The target is a peptidyl-prolyl cis-trans isomerase.

Target sequence: MAPKNKGGDKKGKGNDGGDKGGKGLKPATSINVRHILCEKHSKKEEALEKLRNGSKFDDVAREFSEDKARQGGSLGWKVRGSLDGTFEKAAYELEPSTTANPKYVEVKTGFGYHIIMVEGRK

Starting minibinder: QQQPPAPSPEAQARYILRRAMRRNRALVEATGDEEEVEEELERLVRELSERESLYSIYYEFMRYIQRRARARARAR

Folding the sequences together gives this model.
Amino acid sequence: MAPKNKGGDKKGKGNDGGDKGGKGLKPATSINVRHILCEKHSKKEEALEKLRNGSKFDDVAREFSEDKARQGGSLGWKVRGSLDGTFEKAAYELEPSTTANPKYVEVKTGFGYHIIMVEGRK
Amino acid sequence: QQQPPAPSPEAQARYILRRAMRRNRALVEATGDEEEVEEELERLVRELSERESLYSIYYEFMRYIQRRARARARAR
């Protein structure tokens, strides 16, 4: 139990942004993230095919992921700066989604091939 | 038909971290103390828990190596 920073940084204090409230993503300092991680490209491609065919993200992670498979790929809440830069940049650009209807992106890191989704931002 | 047993979490972690060292030999050498890097590898493997991901431990190890190499370069 680690309650943290409910008040985000004040950002863009300008009072004339034109339209009210952005339609894009709100600024965030942490994300609730899942990934499917595969060392081999072909295994990642099989996982991706399952996602395209409508399988739930966490179920695909349990079958294919080489990290946190038993938790459906969940890394939990991660603060900005705590993950690889390539992974993190891609993850912070994702709209939040659910495992039943996931929005996801692929990245490659020194570990291997990742398919990433985000369930929450704060 | 028996399936091969999955490698233990420790064996997977050790494999991943050793691979990271092999793929980043120049950076490891830049630390000036490969034995200390090996000790950190074993510490991360020994302290692996169900809450830690293999990816997170990999990332932490890479940050450790980078910091050690930078610290040595600054000490001249």

All structures and binding outcomes here are computed predictions, and none has been measured.

## Mutant 1: Y58L

With Y58L, the predicted interaction suffers badly compared with the starting design, our first template. The binder's Tyr58, in helix 4, rests against the target's Gly110 and Phe111. With leucine there, no reliable binding mode emerges. A flat ring probably covers this glycine and its aromatic neighbour better than a shorter, branched side chain can.

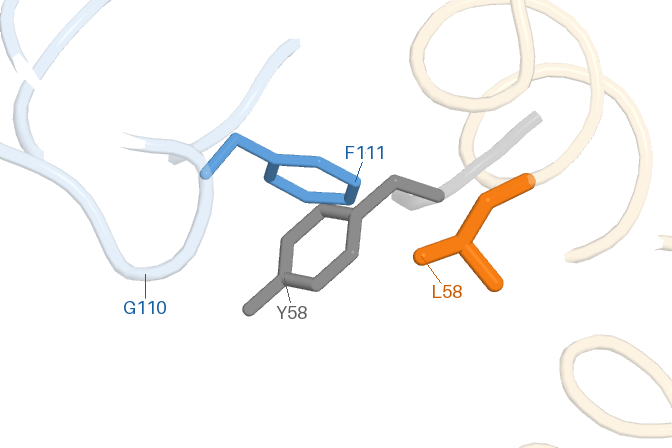
Y58L beside the target's Gly110 and Phe111, with the old side chain in gray, the new one in orange and target residues in blue. The close-ups each come from a single predicted structure, whose polar contacts are dashed; only those that persist from model to model count as bonds in the text.

## Mutant 2: E52K and Y55D

For E52K with Y55D, the prediction is impaired binding. In the template, the binder's loop residue Glu52 only grazes the target's Lys68, while Tyr55 in helix 4 nestles among the target's His35, Phe87, Phe111 and His114. The mutant cannot be placed with confidence. Burying a charged aspartate in that aromatic pocket is probably costly, though putting lysine near Lys68 could also contribute.

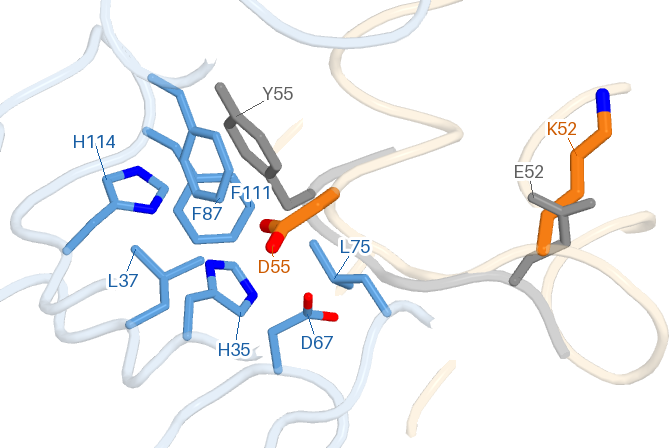
Y55D and E52K laid onto the template's pose, with target residues including His35, Phe87, Phe111 and His114.

## Mutant 3: S49A and Y55M

Carrying S49A and Y55M, the binder is expected to bind less well than the template. Its Ser49, in helix 3, has no lasting contact with the target, so suspicion falls on position 55. Methionine is hydrophobic but flexible, and may fit the pocket less snugly than tyrosine. The pose is uncertain, and the two changes cannot be separated.

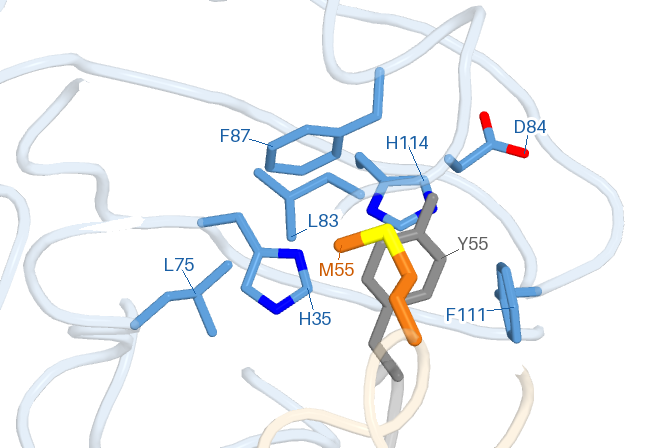
Y55M among target residues including His35, Leu83, Phe87 and Phe111.

## Mutant 4: Y15R and I16V

After Y15R and I16V, the modelled binder holds the target more tightly, and this mutant becomes the template. Both changes are in helix 1. Tyr15 touched and hydrogen-bonded to the target's Glu39, whereas Arg15 finds no steady partner. Val16 keeps isoleucine's contact with the target's Phe111.

Elsewhere, the binder's Glu52 gains a salt bridge to the target's Lys78, and a hydrogen bond to the target's Asp67 passes from Ser53 to the backbone of Tyr55. The gain may come from a small reseating of the binder, which either change could cause.

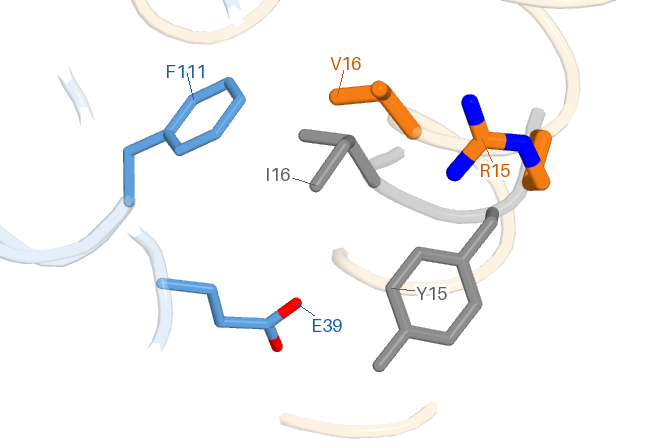
I16V and Y15R with the target's Glu39 and Phe111.

## Mutant 5: R23E, Y55P and S56E

With R23E, Y55P and S56E, the predicted interaction benefits greatly, and all three changes enter the template. The binder's Pro55 retains tyrosine's contacts with the target's His35, Leu83, Phe87 and Phe111, but drops Thr109 and His114. Its backbone now hydrogen-bonds to that of the target's Asp84, and the bond to Asp67 is gone. Proline is rigid and sits comfortably near the start of a helix, and enzymes of this family recognize it in their substrates.

The binder's Glu56 replaces serine's hydrogen bond to the target's Lys78 with a salt bridge and leans on Leu83, while Glu52 gives up its own bridge. In helix 1, Glu23 stays peripheral, as arginine was. The binder's Gln12 picks up the target's Glu66, and Arg19 trades Glu39 for packing on Phe111. Positions 55 and 56 look most influential, but no change is tested alone.

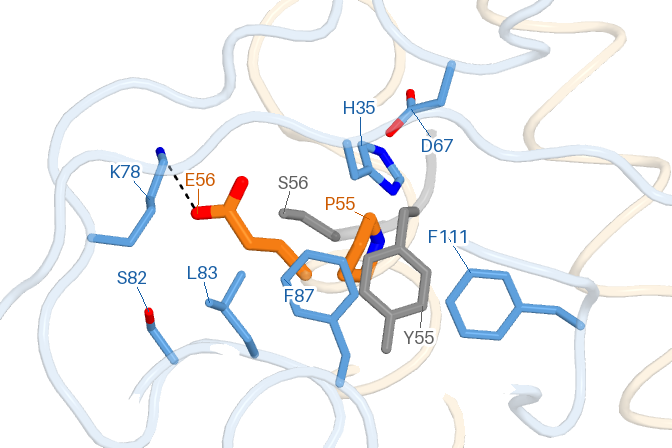
Y55P and S56E with target residues including His35, Lys78, Leu83, Phe87 and Phe111.

## Mutant 6: R19Q and P55L

The forecast for R19Q with P55L is severely impaired binding, and no dependable pose is found. In the template, the binder's Arg19 lies on the target's Phe111 and hydrogen-bonds to the backbone of Gly110, while Pro55 occupies the pocket. Glutamine gives up reach and charge, and leucine gives up the ring, so either could be responsible.

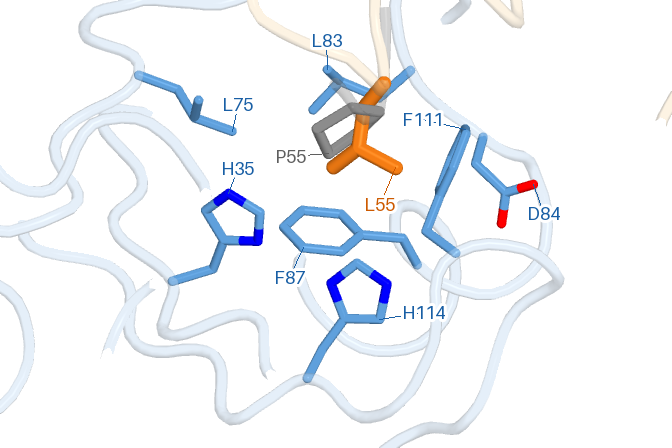
P55L with target residues including His35, Leu83, Asp84, Phe87 and Phe111.

## Mutant 7: Y58L

Carrying Y58L, the binder is predicted to be far weaker than the current template. Tyr58 spans the target's Asp84, Gly110 and Phe111, but leucine reaches only Phe111. The binder's Gln12 and Arg19 also let go of the target's Glu66 and Phe111, and a new backbone hydrogen bond from Ser49 to the target's Lys68 does not compensate. The broad ring may help seat helix 1 as well.

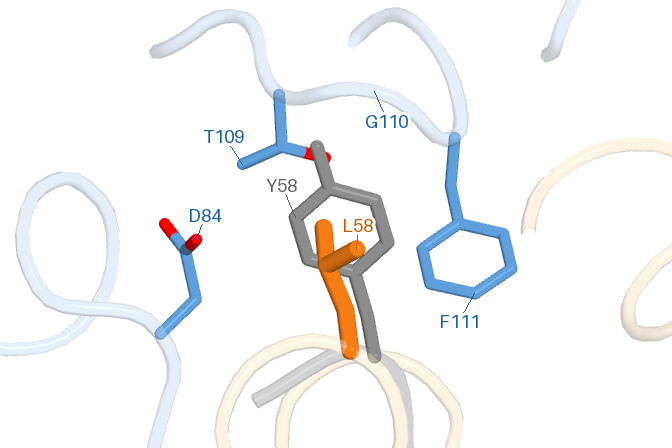
Y58L with the target's Asp84, Thr109, Gly110 and Phe111.

## Mutant 8: P55L

After P55L alone, the computed grip is much looser than the template's, and the complex has no trustworthy arrangement. This change is therefore enough for a large loss without R19Q. Leucine could offer hydrophobic surface to the target's His35, Leu83, Phe87 and Phe111, so the pocket seems to reward proline's compact shape and fixed backbone beyond mere greasiness.

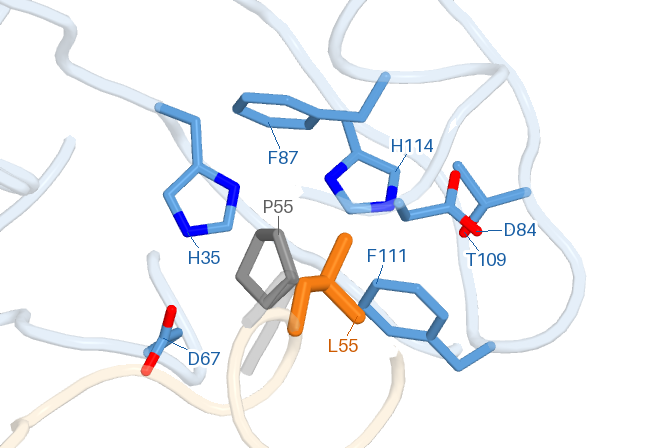
P55L laid onto the template's pose, with target residues including His35, Asp84, Phe87 and Phe111.

## Mutant 9: E50R

The modelled interaction between the target and the E50R mutant suffers heavily. The binder's Glu50, in helix 3, only brushes the target's Lys68, yet the arginine version has no convincing pose. Reversing the charge near a lysine may cause repulsion or disturb the binder's own fold, but so faint a contact does not explain the size of the loss.

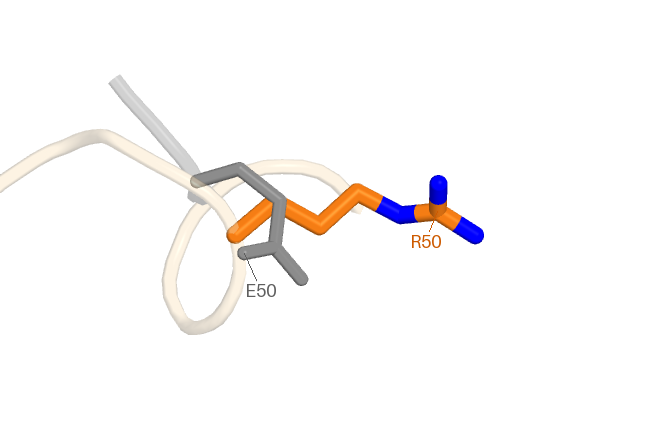
E50R, with no target residue close enough to be drawn.

## Mutant 10: P7D

For P7D, the prediction is improved binding, and the change joins the template. Neither proline nor aspartate makes steady contact with the target from this loop ahead of helix 1. The only other difference is that the binder's Tyr59 stops touching the target's Gly81. The contacts do not account for the gain.

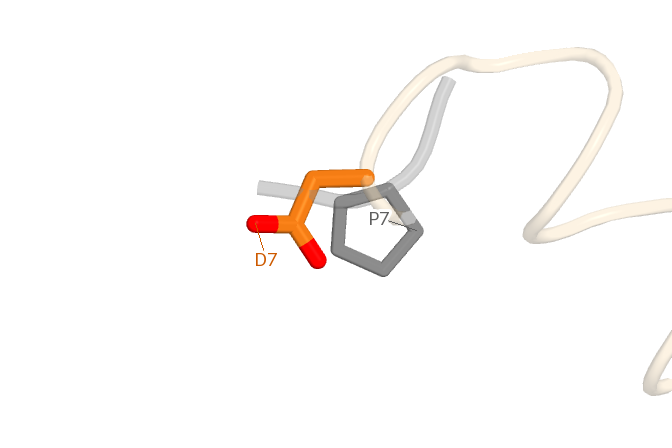
P7D, with no target residue near enough to appear.

## Mutant 11: R19A

With R19A, the binder's expected affinity falls below the template's. Its Arg19 lies against the target's Phe111, and alanine loses touch with the target altogether. Arginine's long chain and flat, positive tip suit an aromatic face, which probably explains the cost of trimming it.

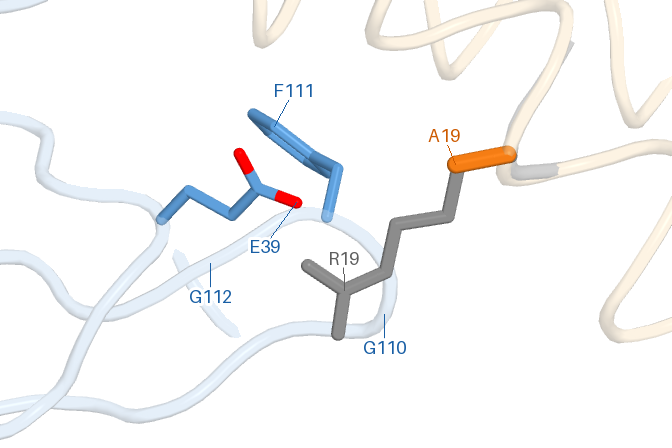
R19A with the target's Glu39, Gly110, Phe111 and Gly112.

## Mutant 12: V16I

After V16I, the binder is predicted to hold on far more loosely. Its Val16 touches the target's Phe111, and one extra methyl group leaves it without a reliable pose. Isoleucine made that same contact in the starting design, so the effect depends on context. Perhaps the present arrangement leaves less room.

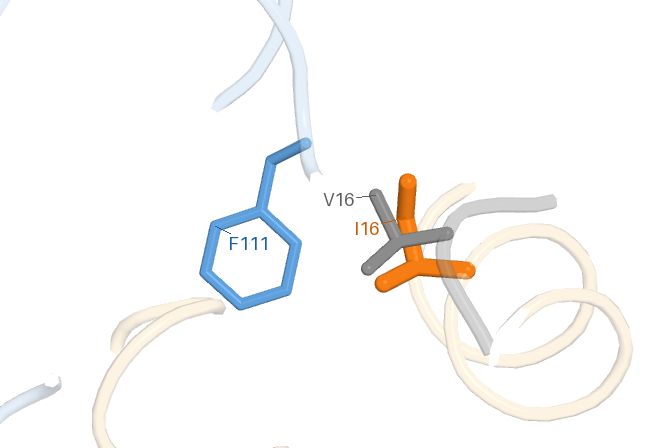
V16I next to the target's Phe111.

## Mutant 13: M21R, L41A and Y58L

With M21R, L41A and Y58L together, the computed interaction suffers greatly and the pose becomes uncertain. The binder's Met21 in helix 1 and Leu41 in helix 3 make no steady target contact, though they may support the fold. Removing Tyr58 from the target's Gly110 and Phe111 was very costly in earlier templates and could suffice here.

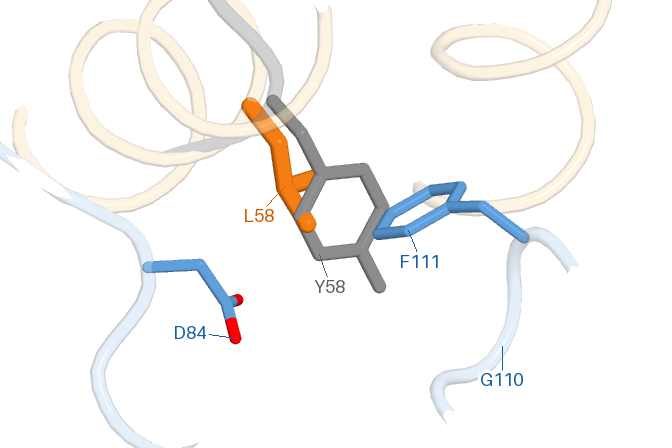
Y58L near the target's Asp84, Gly110 and Phe111.

## Mutant 14: Y59H

The calculation for Y59H gives essentially unaltered binding, and the template keeps tyrosine. Like Tyr59, the binder's His59 lies from helix 4 along the target's Ser82, Leu83 and Asp84. It adds a hydrogen bond to the backbone of Gly81, with no evident net benefit. Either flat ring seems able to cover this loop.

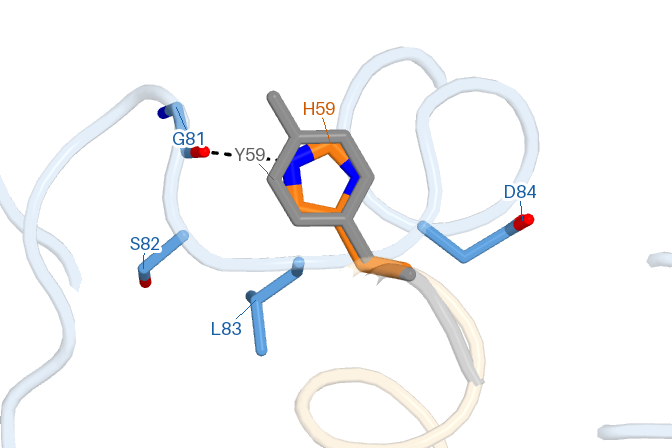
Y59H along the target's Gly81, Ser82, Leu83 and Asp84.

## Mutant 15: Q12Y

Carrying Q12Y, the binder is much weaker than the template in the prediction. Its Gln12 touches the target's Glu66 and hydrogen-bonds to that residue's backbone. Tyrosine spreads across Leu37, Glu39 and Glu66 and bonds to the backbone of Phe111 instead.

Meanwhile, the binder's Arg19 leaves Phe111, and Glu50 loses a backbone hydrogen bond to the target's Lys68. The bulky ring seems to gain local contacts by unseating others.

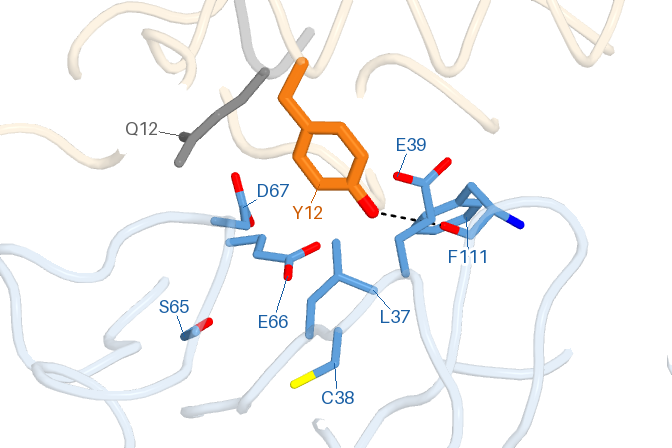
Q12Y with target residues including Leu37, Glu39, Glu66 and Phe111.

## Mutant 16: P55I, E56S and Y59H

After P55I, E56S and Y59H, the modelled hold is far looser, with no clear binding mode. The binder gives up both its pocket proline, which by now also touches the target's Leu75, and the glutamate that pairs with the target's Lys78. Y59H was neutral alone, so the other two changes are the likelier causes, in unknown shares.

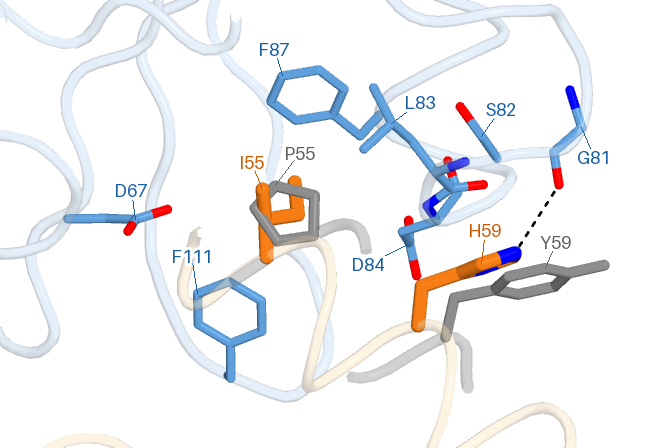
P55I and Y59H with target residues including Ser82, Leu83, Asp84, Phe87 and Phe111.

## Mutant 17: R15H

The predicted interaction is largely unaffected by R15H, so arginine stays. The binder's Arg15 scarcely meets the target's Glu39, whereas histidine rests on it and forms a hydrogen bond. The binder's Arg19 also turns to Glu39 for a salt bridge, abandoning the target's Phe111. These gains and losses appear to cancel.

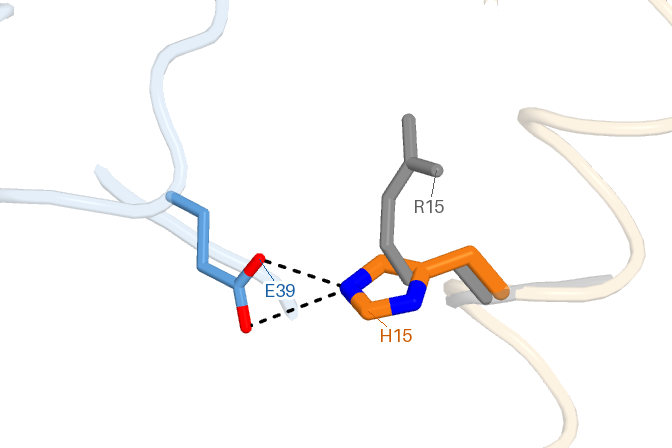
R15H beside the target's Glu39.

## Mutant 18: E52W, S53R and Y58N

For E52W, S53R and Y58N, the model gives greatly impaired binding and no settled pose. In the template's loop, Glu52 hydrogen-bonds through its backbone to the target's Lys68, and Ser53 touches the target's Leu75. Bulkier residues may crowd this turn, while Asn58 removes the ring from the target's Gly110 and Phe111. Any of the three could contribute.

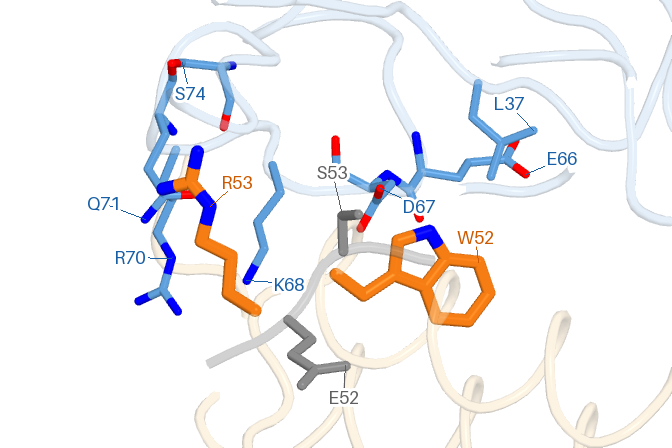
S53R and E52W laid onto the template's pose, with target residues including Glu66, Asp67, Lys68 and Arg70.

## Mutant 19: R19D

With R19D, the binder is expected to bind far less well than the template. It loses arginine's contact with the target's Phe111 and places a negative charge near the target's Glu39. Added repulsion would explain why aspartate costs more than alanine did.

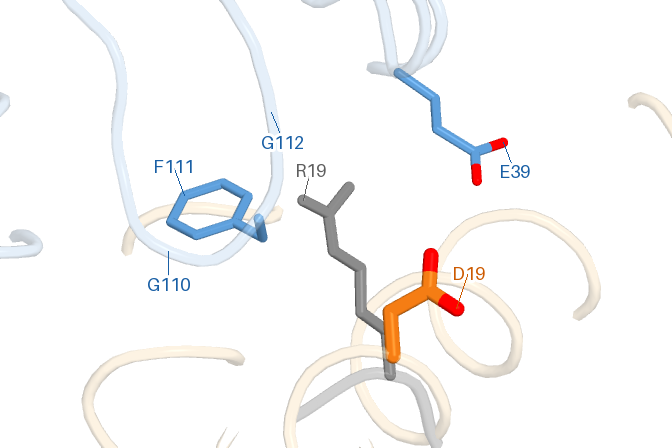
R19D near the target's Glu39, Gly110, Phe111 and Gly112.

## What this target wants

The best design overall is mutant 10, which carries P7D, Y15R, I16V, R23E, Y55P and S56E. Its modelled interface is confident, and its predicted binding is far better than the starting design's.

Final sequence: QQQPPADSPEAQARRVLRRAMRENRALVEATGDEEEVEEELERLVRELSERESLPEIYYEFMRYIQRRARARARAR

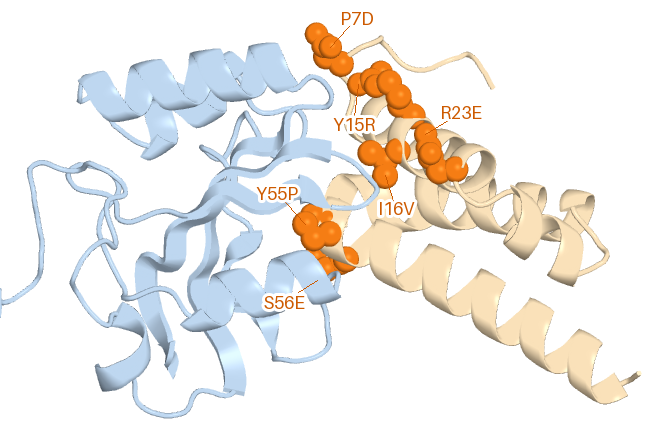
The final complex, with the target in pale blue, the binder in pale orange and side chains that differ from the start as orange spheres.

The predictions favor a binder anchored by helix 4. Position 55 does best with proline in the pocket of the target's His35, Leu75, Leu83, Phe87 and Phe111. Beside it, Leu54 meets the target's Leu37 and Asp67, and glutamate at 56 pairs with Lys78, though neither is tested alone. Position 58 prefers tyrosine over the target's Gly110 and Phe111, while 59 accepts tyrosine or histidine.

On helix 1, the predictions favor a slim, polar glutamine at 12 for the target's Glu66, with a compact valine at 16 and a long, positive arginine at 19 against Phe111. Position 15 takes arginine or histidine. Aspartate at 7 helps for unclear reasons.

They disfavor leucine at 55 or 58, a positive charge at 50, a short or acidic residue at 19, and extra bulk at 12 or, in the final arrangement, 16. New contacts are not automatically gains, especially when they displace existing ones.